# Substitutions in a nanobody against a YkgJ family protein

The starting design is a nanobody modelled against a YkgJ family cysteine cluster protein from Anaerobacillus, or possibly one domain of it. All structures and binding outcomes here come from computation, not experiment.

Target: MITFDTNYKQILTNACLHCRDPYFLPANPTFIHAGCCSYSPVLGLFEIYQMIKDGNREYFINTIYNHKAATIKPYEIIIHANVHPQFDQLSLNHLSHIEKADIRLQYSVCQFFEPQKGCGLPGNYKNTTCRSFICLSVEDQLDEQRKSQLKKWNTLIYQEVKTFVKQHRKALQSFGMNLQTDVQSVLNYLEVEGSKN

Starting nanobody, numbered sequentially: EVQLQASGGGFVQPGGSLRLSCAASGSTSRFFIIGWFRQAPGKEREFVSAIIIFGAEESYYADSVKGRFTISRDNSKNTVYLQMNSLRAEDTATYYCAPSARLLSSEGYKYWGQGTQVTVSS

Modelled complex:
């Protein structure tokens, strides 16, 4: 069963509470089973804007920008997944780049994943992919009407963020502002955009 | 069912270039990985390239194409591209794109379309 959350513009399923997808299994059954939450989320201008619009500047700074696993790009932030220490003990020198990457995913858990709860980010702070992703195992069980709704919602979620990011990245670039060199100016810019109702 | 469609194949001379497209009927953000595979007559389907489009974008290549092929995504369109340069006769094959949950698991690449033919011949 999938649900379309109009409050946070996200697609939800309770199937992930008991994930049976064979492709997202951890390397060891004793590891946290995060399912598709094995990857590193990227938070862009739209997600930061949602935090600023909510008045959560301190949350952004303390939980996202200063996260120990953060890599700050000019207009986005990567929060690198936590990799289980046993990955570093593997002898992988004989493997290709893609083989190493595939194995690492089996040892990885998103920093915001909470066992038994799922994602610990508020829905409006999740990036486009995290708000819209439905694995193939769930999608295969949908009838054609629900597959059509899924496609429509994916488009709506993606276009909203793309339009916002394109416009405001261009503006910030023209002002010479970015997250690496002057985070406070970027936040002030986004705060002004939030007051334009 | 087919959710990704490969196109852009054709006839090209050795050393030439082609750009393949993998188009989704909706947003590609609903897919975790999009992979390119190829199959020559009488041979097994083999991995060519993949792009992770969930979270941080990362690209991967088979050794036989590394340095000659480039996979990319156009964020303004729901399309993944495979730019193929310095083409060789051994690149002749039908090329397929498909979504996947894992980088190397062929079981995750189950939604194959008809593909697009690439022929490299003098």
């Amino acid at each position: 069963m999938i649900t379309f959350d109009t409050n946070y513009k996200q697609i939800l399923t309770n199937a992930c509470l008991h994930c049976r997808d064979p492709y997202f299994l951890p390397a060891n059954p004793t590891f946290i089973h995060a399912g598709c939450c094995s990857y590193s989320p990227v938070l862009g201008l739209f997600e930061i804007y949602q935090m600023i619009k909510d008045g959560n500047r301190e949350y952004f700074i303390n939980t996202i920008y200063n996260h120990k696993a953060a890599t700050i790009k000019p207009y986005e932030i990567i929060i690198h997944a936590n990799v289980h220490p046993q990955f570093d003990q593997l002898s992988l020198n004989h493997l290709s780049h893609i083989e190493k990457a595939d194995i690492r995913l089996q040892y990885s858990v998103c920093q915001f994943f909470e066992p038994q709860k799922g994602c610990g980010l508020p829905g409006n702070y999740k990036n486009t992919t995290c708000r819209s992703f439905i694995c193939l195992s769930v999608e295969d069980q949908l009838d054609e009407q629900r597959k059509s709704q899924l496609k429509k919602w994916n488009t709506l979620i993606y276009q909203e963020v793309k339009t916002f990011v394109k416009q405001h990245r261009k503006a910030l670039q023209s002002f010479g502002m970015n997250l690496q060199t002057d985070v406070q100016s970027v936040l002030n810019y986004l705060e002004v955009e939030g007051s334009k109702n | 069912e087919v959710q990704l469609q490969a196109s852009g194949g054709g006839f090209v001379q050795p050393g030439g270039s082609l750009r393949l497209s993998c188009a989704a009927s909706g947003s590609t953000s609903r897919f975790f990985i999009i992979g390119w595979f190829r199959q020559a007559p009488g041979k097994e389907r083999e991995f060519v390239s993949a792009i992770i489009i969930f979270g941080a974008e990362e690209s991967y290549y088979a050794d036989s194409v590394k340095g000659r092929f480039t996979i990319s995504r156009d964020n303004s369109k729901n399309t993944v591209y495979l730019q193929m340069n310095s083409l060789r006769a051994e690149d002749t094959a039908t090329y397929y794109c498909a979504p996947s949950a894992r980088l190397l698991s062929s079981e995750g690449y189950k939604y194959w379309g008809q593909g697009t033919q690439v022929t490299v011949s003098s």

The nanobody's Phe32 in CDR1, with Ile52 and Phe54 in CDR2, gathers around target Tyr39. CDR3 lies along target Tyr23 and Phe24 and presses Leu103 and Leu104 against the helix bearing target Ile98 and Asp102. Framework residues Phe47 and Tyr60 also meet that helix, while the nanobody's Arg30 forms a salt bridge with target Glu139.

Each candidate is made from the working design, the best so far, and compared with it.

## Glycine 26 to phenylalanine

Phenylalanine at this CDR1 position leaves the modelled interaction about as strong as before. The ring reaches target Lys151, where glycine had no steady partner, but a backbone hydrogen bond between binder Ala56 and target Ser40 disappears. The substitution is not kept.

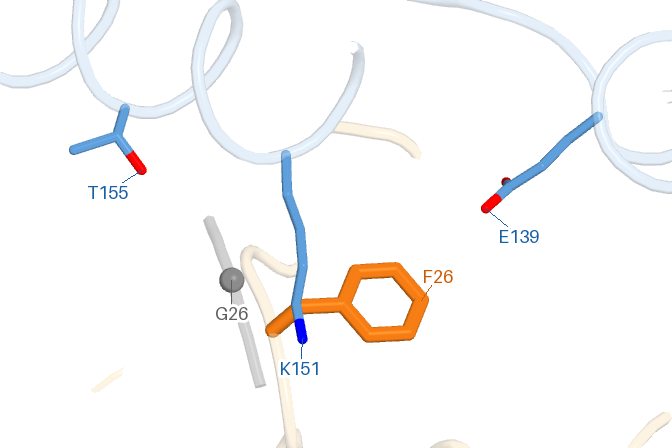
Glycine 26 to phenylalanine near target Glu139, Lys151 and Thr155, with the old side chain gray, the new one orange and target residues blue. In every panel, a dashed line is a polar contact in that particular model; some don't hold up in repeat predictions, and the text doesn't count them.

## Phenylalanine 32 to alanine, isoleucine 33 to tyrosine, glycine 108 to aspartate

The modelled interaction becomes much weaker, and the candidate has no reliable pose. Alanine removes a ring that lay against target Phe24, Tyr39 and Phe133. The other substitutions add bulk and charge at positions that only grazed target Tyr39 and Tyr23, respectively. Any of the three could be responsible, and all are dropped.

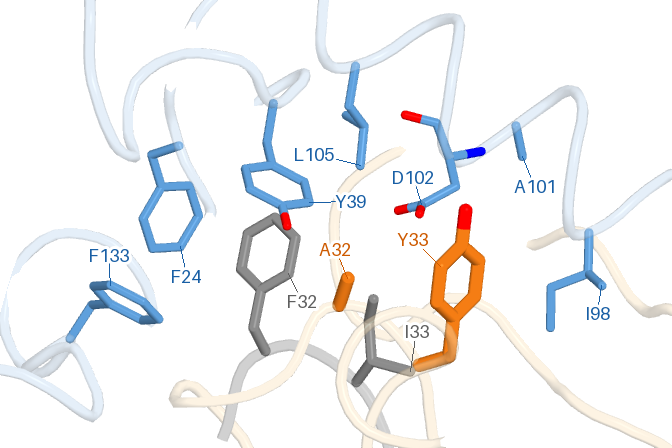
Phenylalanine 32 to alanine and isoleucine 33 to tyrosine, with target residues including Phe24, Tyr39 and Phe133.

## Alanine 56 to histidine, glycine 108 to tryptophan

This pair makes no appreciable difference to the modelled interaction. In CDR2, His56 rests on target Ile78 as alanine did, but lacks its backbone hydrogen bond to target Ser40. In CDR3, Trp108 finds no lasting partner. The larger side chains seem tolerated but unproductive, and the working design stands.

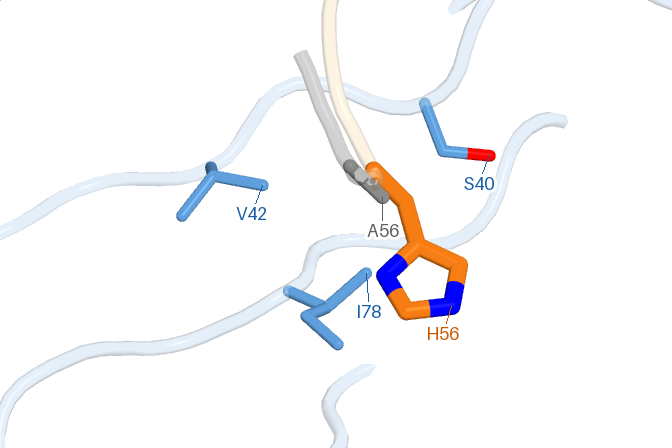
Alanine 56 to histidine beside target Ser40, Val42 and Ile78.

## Serine 27 to arginine, phenylalanine 31 to leucine, glycine 55 to proline

Together these greatly weaken the modelled interaction, leaving no trustworthy pose. Ser27 had rested on target Asn154, Phe31 had brushed target Phe133, and Gly55 lay near target Ser40 through Val42. Proline restricts the backbone and has no amide hydrogen, so it may disturb CDR2, though its effect is not isolated. The candidate is discarded.

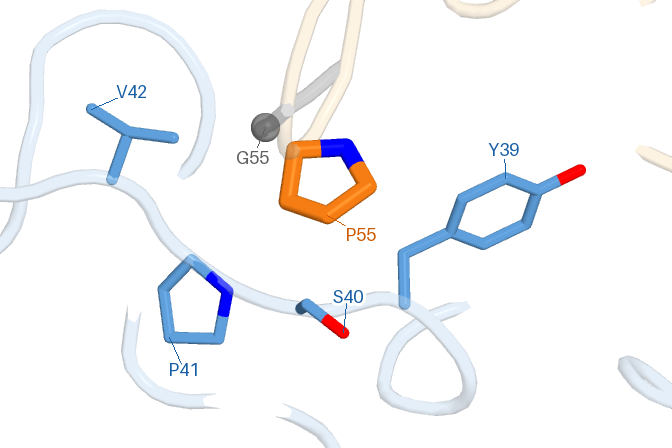
Glycine 55 to proline near target Tyr39, Ser40, Pro41 and Val42, with the candidate laid onto the earlier design's pose.

## Arginine 30 to serine, glutamate 58 to tryptophan

The modelled interaction gets weaker. Ser30 can hydrogen-bond to target Glu139, but gives up arginine's salt bridge there and its packing on target Asn154. Position 58 in CDR2 has no steady contact before or after, so the lost charge pair is the likelier explanation. Neither substitution is retained.

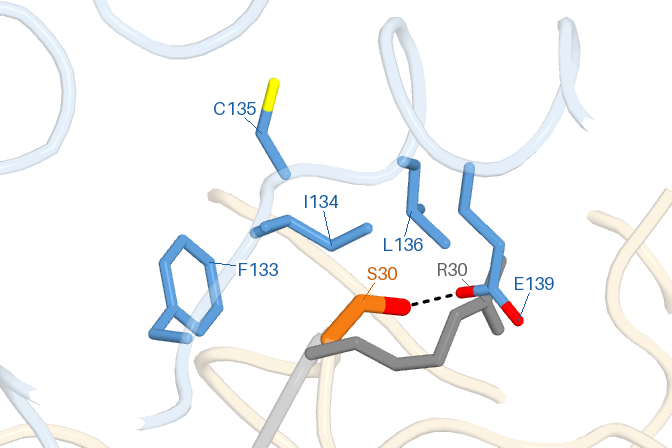
Arginine 30 to serine near target Leu136 and Glu139, with the old binder laid onto the new pose.

## Phenylalanine 31 to leucine

On its own, this CDR1 substitution leaves the modelled interaction essentially unchanged and is not adopted. The faint contact with target Phe133 goes, as does the bond from binder Ala56 to target Ser40. The earlier collapse involving Leu31 therefore probably required Arg27, Pro55 or both.

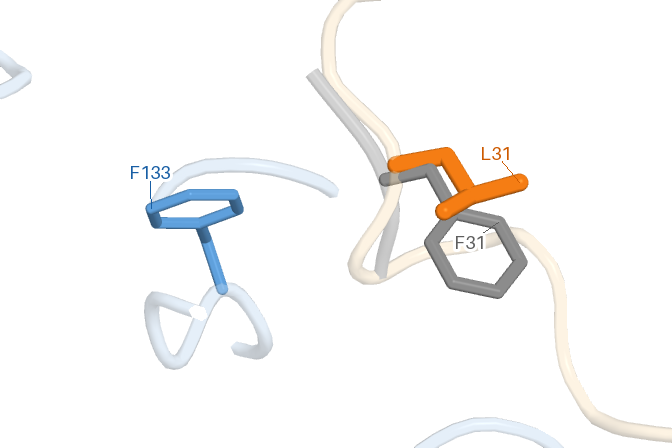
Phenylalanine 31 to leucine beside target Phe133.

## Phenylalanine 32 to glycine, isoleucine 52 to glycine, alanine 101 to asparagine

A weaker modelled interaction results, and the pose shifts. Both glycines give up packing on target Tyr39, and position 32 also leaves target Phe24. In CDR3, Asn101 keeps alanine's contacts with target Tyr23 and Phe24 and adds a hydrogen bond to target Asp21. CDR2 rearranges its backbone bonds to target Ser40 and gains one to Thr129. Losing two hydrophobic side chains plausibly outweighs these gains, and the candidate is set aside.

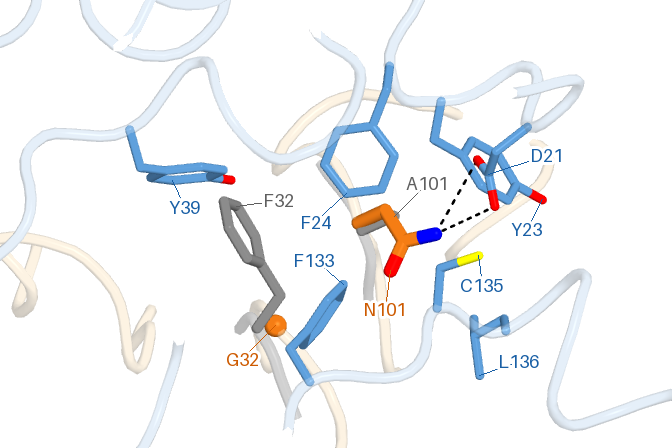
Alanine 101 to asparagine and phenylalanine 32 to glycine, with target residues including Asp21, Tyr23, Phe24 and Tyr39.

## Alanine 101 to asparagine, lysine 110 to arginine

With these CDR3 substitutions the modelled interaction gets stronger. Asn101 again hydrogen-bonds to target Asp21, and its backbone now bonds to target Tyr39. Where lysine only skimmed target Asp140, Arg110 forms a salt bridge and lies against target Leu136. Both new side chains suit their acidic neighbours, so the credit cannot be divided. This becomes the working design.

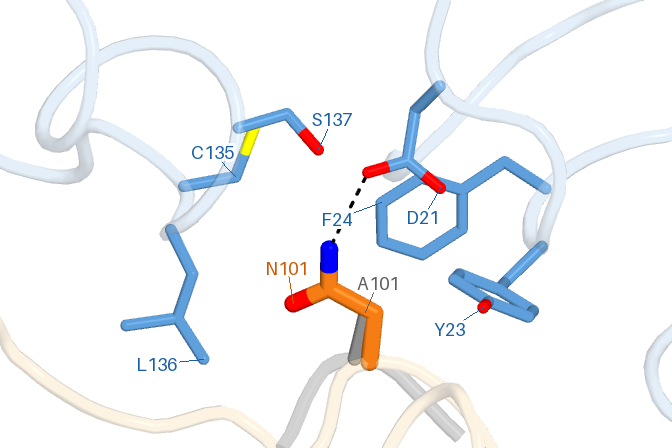
Alanine 101 to asparagine near target Asp21, Tyr23, Phe24 and Leu136.

## Threonine 28 to serine, isoleucine 33 to tryptophan, arginine 110 to valine

The modelled interaction weakens sharply, with a shift in pose. Val110 loses both the salt bridge to target Asp140 and the packing on target Leu136. Neither Ser28 nor Trp33 holds a target contact, although the bulky tryptophan might disturb neighbouring loops. Binder Asn101 also loses its bond to target Tyr39. None of the three is carried forward.

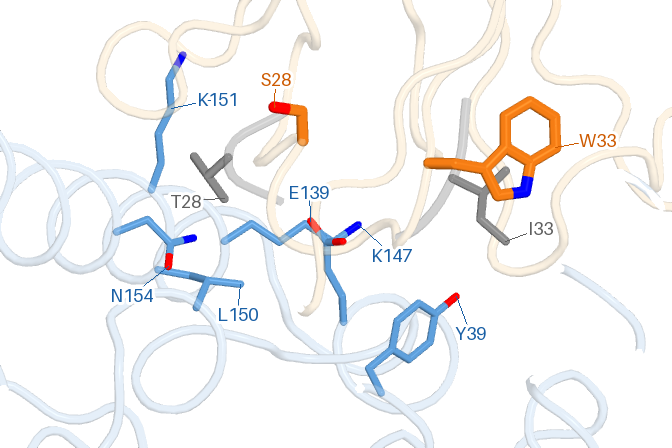
Isoleucine 33 to tryptophan and threonine 28 to serine, with target residues including Tyr39, Lys151 and Asn154.

## Phenylalanine 54 to methionine, serine 100 to glycine, glycine 108 to serine

This combination strengthens the modelled interaction. Met54 keeps the contacts with target Tyr39 and Thr129 and trades target Phe133 for Pro41, perhaps because a flexible chain fits differently from a ring. Gly100 gives up only a glancing contact with target Leu136, while Ser108 settles against target Tyr23. Binder Ser29 gains a backbone bond to target Thr129, although binder Leu103 loses one to target Asp102. All three substitutions enter the working design, their separate contributions unknown.

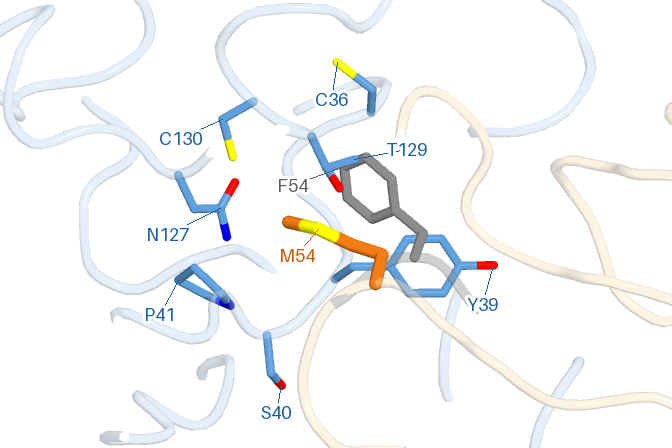
Phenylalanine 54 to methionine among target residues including Tyr39, Pro41 and Thr129.

## Phenylalanine 32 to leucine, arginine 102 to valine, arginine 110 to glutamate

Here the modelled interaction gets weaker. Leu32 retains much of the ring's packing, losing target Cys36 and Thr129. Val102 touches target Tyr23, but cannot reproduce arginine's hydrogen bond to that residue's backbone or its salt bridge with target Asp102. Glu110 places a negative charge beside target Asp140. The electrostatic changes are the likeliest cause, and the working design keeps all three original residues.

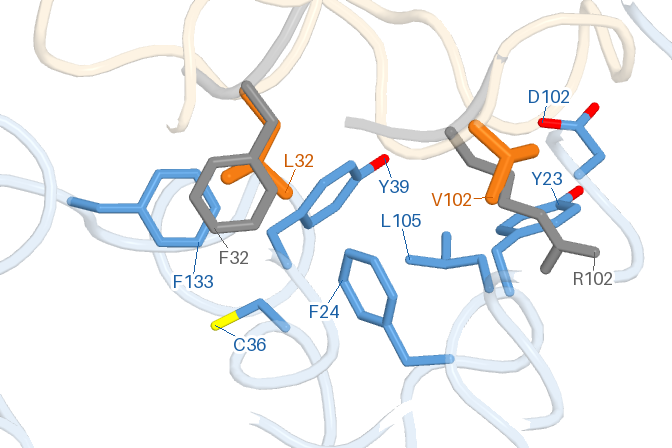
Phenylalanine 32 to leucine and arginine 102 to valine, with target residues including Tyr23, Phe24, Tyr39 and Asp102.

## Leucine 104 to serine

This single CDR3 substitution yields a stronger modelled interaction. Serine preserves leucine's contacts with target Ile98 and Glu99 and its backbone bond to target Asp102, then adds a side-chain hydrogen bond to that aspartate. Binder Leu103 regains its own bond to the same residue, though binder Asn101 loses one to target Tyr39. A small hydroxyl-bearing side chain appears to suit this acidic helix face better than a hydrocarbon. Ser104 joins the working design.

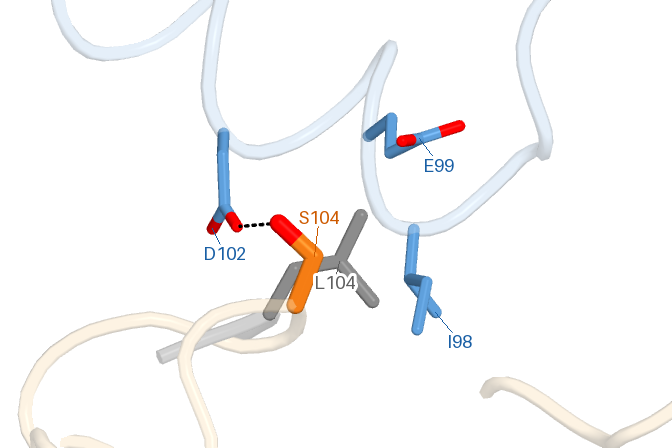
Leucine 104 to serine against target Ile98, Glu99 and Asp102.

## Threonine 28 to isoleucine, phenylalanine 32 to glycine, isoleucine 53 to valine

The strength of the modelled interaction hardly moves. Ile28 makes no steady contact, and Val53 only brushes target Thr129. Gly32 surrenders nearly all the ring's packing, but binder Met54 now reaches target Cys36, and binder Asn101 gains hydrogen bonds to target Leu136 and Ser137. These may compensate. The working design stays as it is.

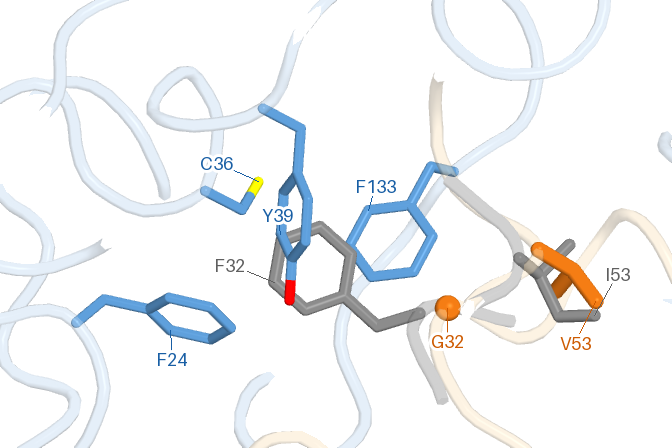
Phenylalanine 32 to glycine and isoleucine 53 to valine, with target Phe24, Cys36, Tyr39 and Phe133.

## Isoleucine 53 to valine

Made alone, this CDR2 substitution weakens the modelled interaction and is rejected. Neither side chain steadily touches the target, so the contacts offer no explanation. Since the preceding candidate carried valine without a net loss, the effect seems to depend on context.

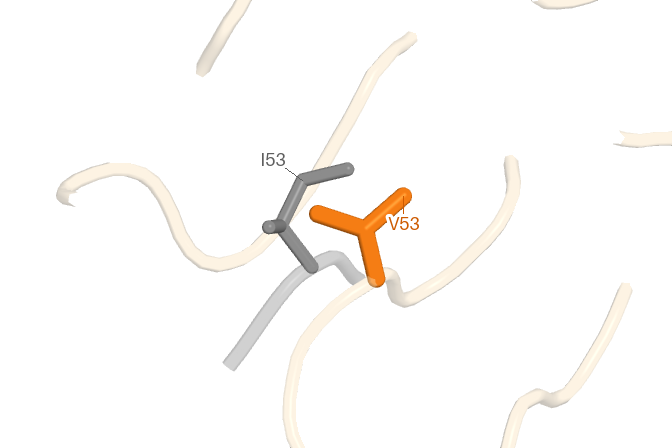
Isoleucine 53 to valine, with no target residue close enough to be drawn.

## Phenylalanine 32 to glycine, isoleucine 34 to methionine

The modelled interaction holds roughly level. Gly32 again gives up the ring's packing, and binder Met54 again picks up target Cys36. Position 34 has no steady target contact with either side chain. Despite its many neighbours, Phe32 appears dispensable in this background, but the candidate offers no gain and is not adopted.

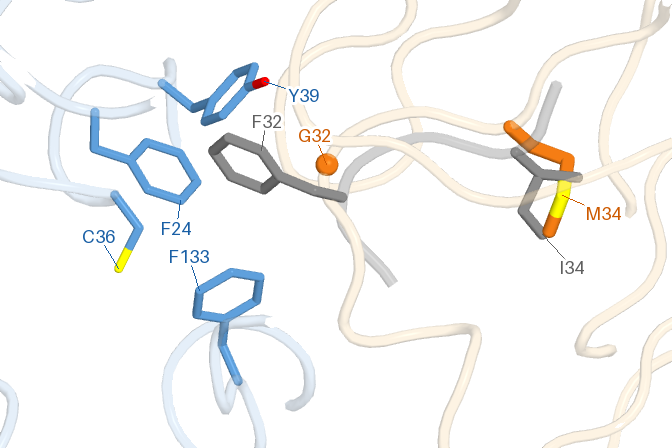
Phenylalanine 32 to glycine and isoleucine 34 to methionine, with target Phe24, Cys36, Tyr39 and Phe133.

## What the target asks of a binder

The best design overall carries Met54, Gly100, Asn101, Ser104, Ser108 and Arg110. Its modelled interaction is far stronger than that of the starting design, and its interface is predicted with confidence.

Final nanobody: EVQLQASGGGFVQPGGSLRLSCAASGSTSRFFIIGWFRQAPGKEREFVSAIIIMGAEESYYADSVKGRFTISRDNSKNTVYLQMNSLRAEDTATYYCAPGNRLSSSESYRYWGQGTQVTVSS

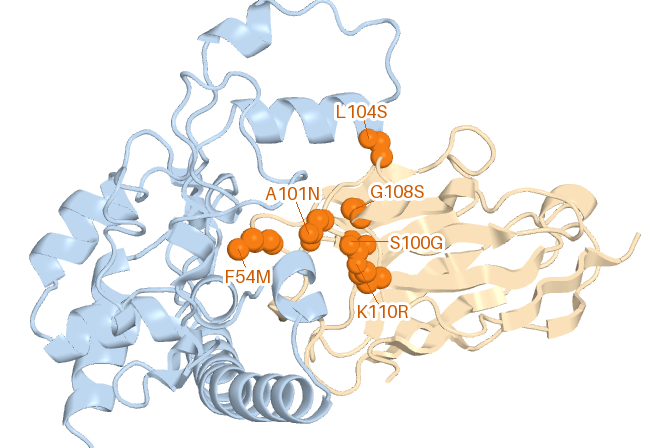
The whole final complex, with the target pale blue, the binder pale orange and side chains that differ from the start as orange spheres.

The predictions favor polar and positive partners for the target's acidic residues: binder Arg30 for Glu139, Arg110 for Asp140, Asn101 for Asp21, and Ser104 for Asp102. Binder Arg102 also lies against target Asp102 while bonding to the backbone of target Tyr23. Of these choices, only Ser104 is tested alone.

They also favor hydrophobic cover for target Tyr39, from binder Ile52 and Met54, while binder Phe47, Tyr60 and Leu103 hold target Ile98 from start to finish. Phe32 can give way to glycine in the later design, and Ile53 is preferred to valine when nothing else changes.

The changes to avoid, judging mostly from combined substitutions, are removing the interface arginines, placing negative charge near target Asp140, stripping positions 32 and 52 together, and introducing a large aromatic at 33 or proline at 55. Extra bulk at binder positions 26, 56 and 108 brings no predicted benefit.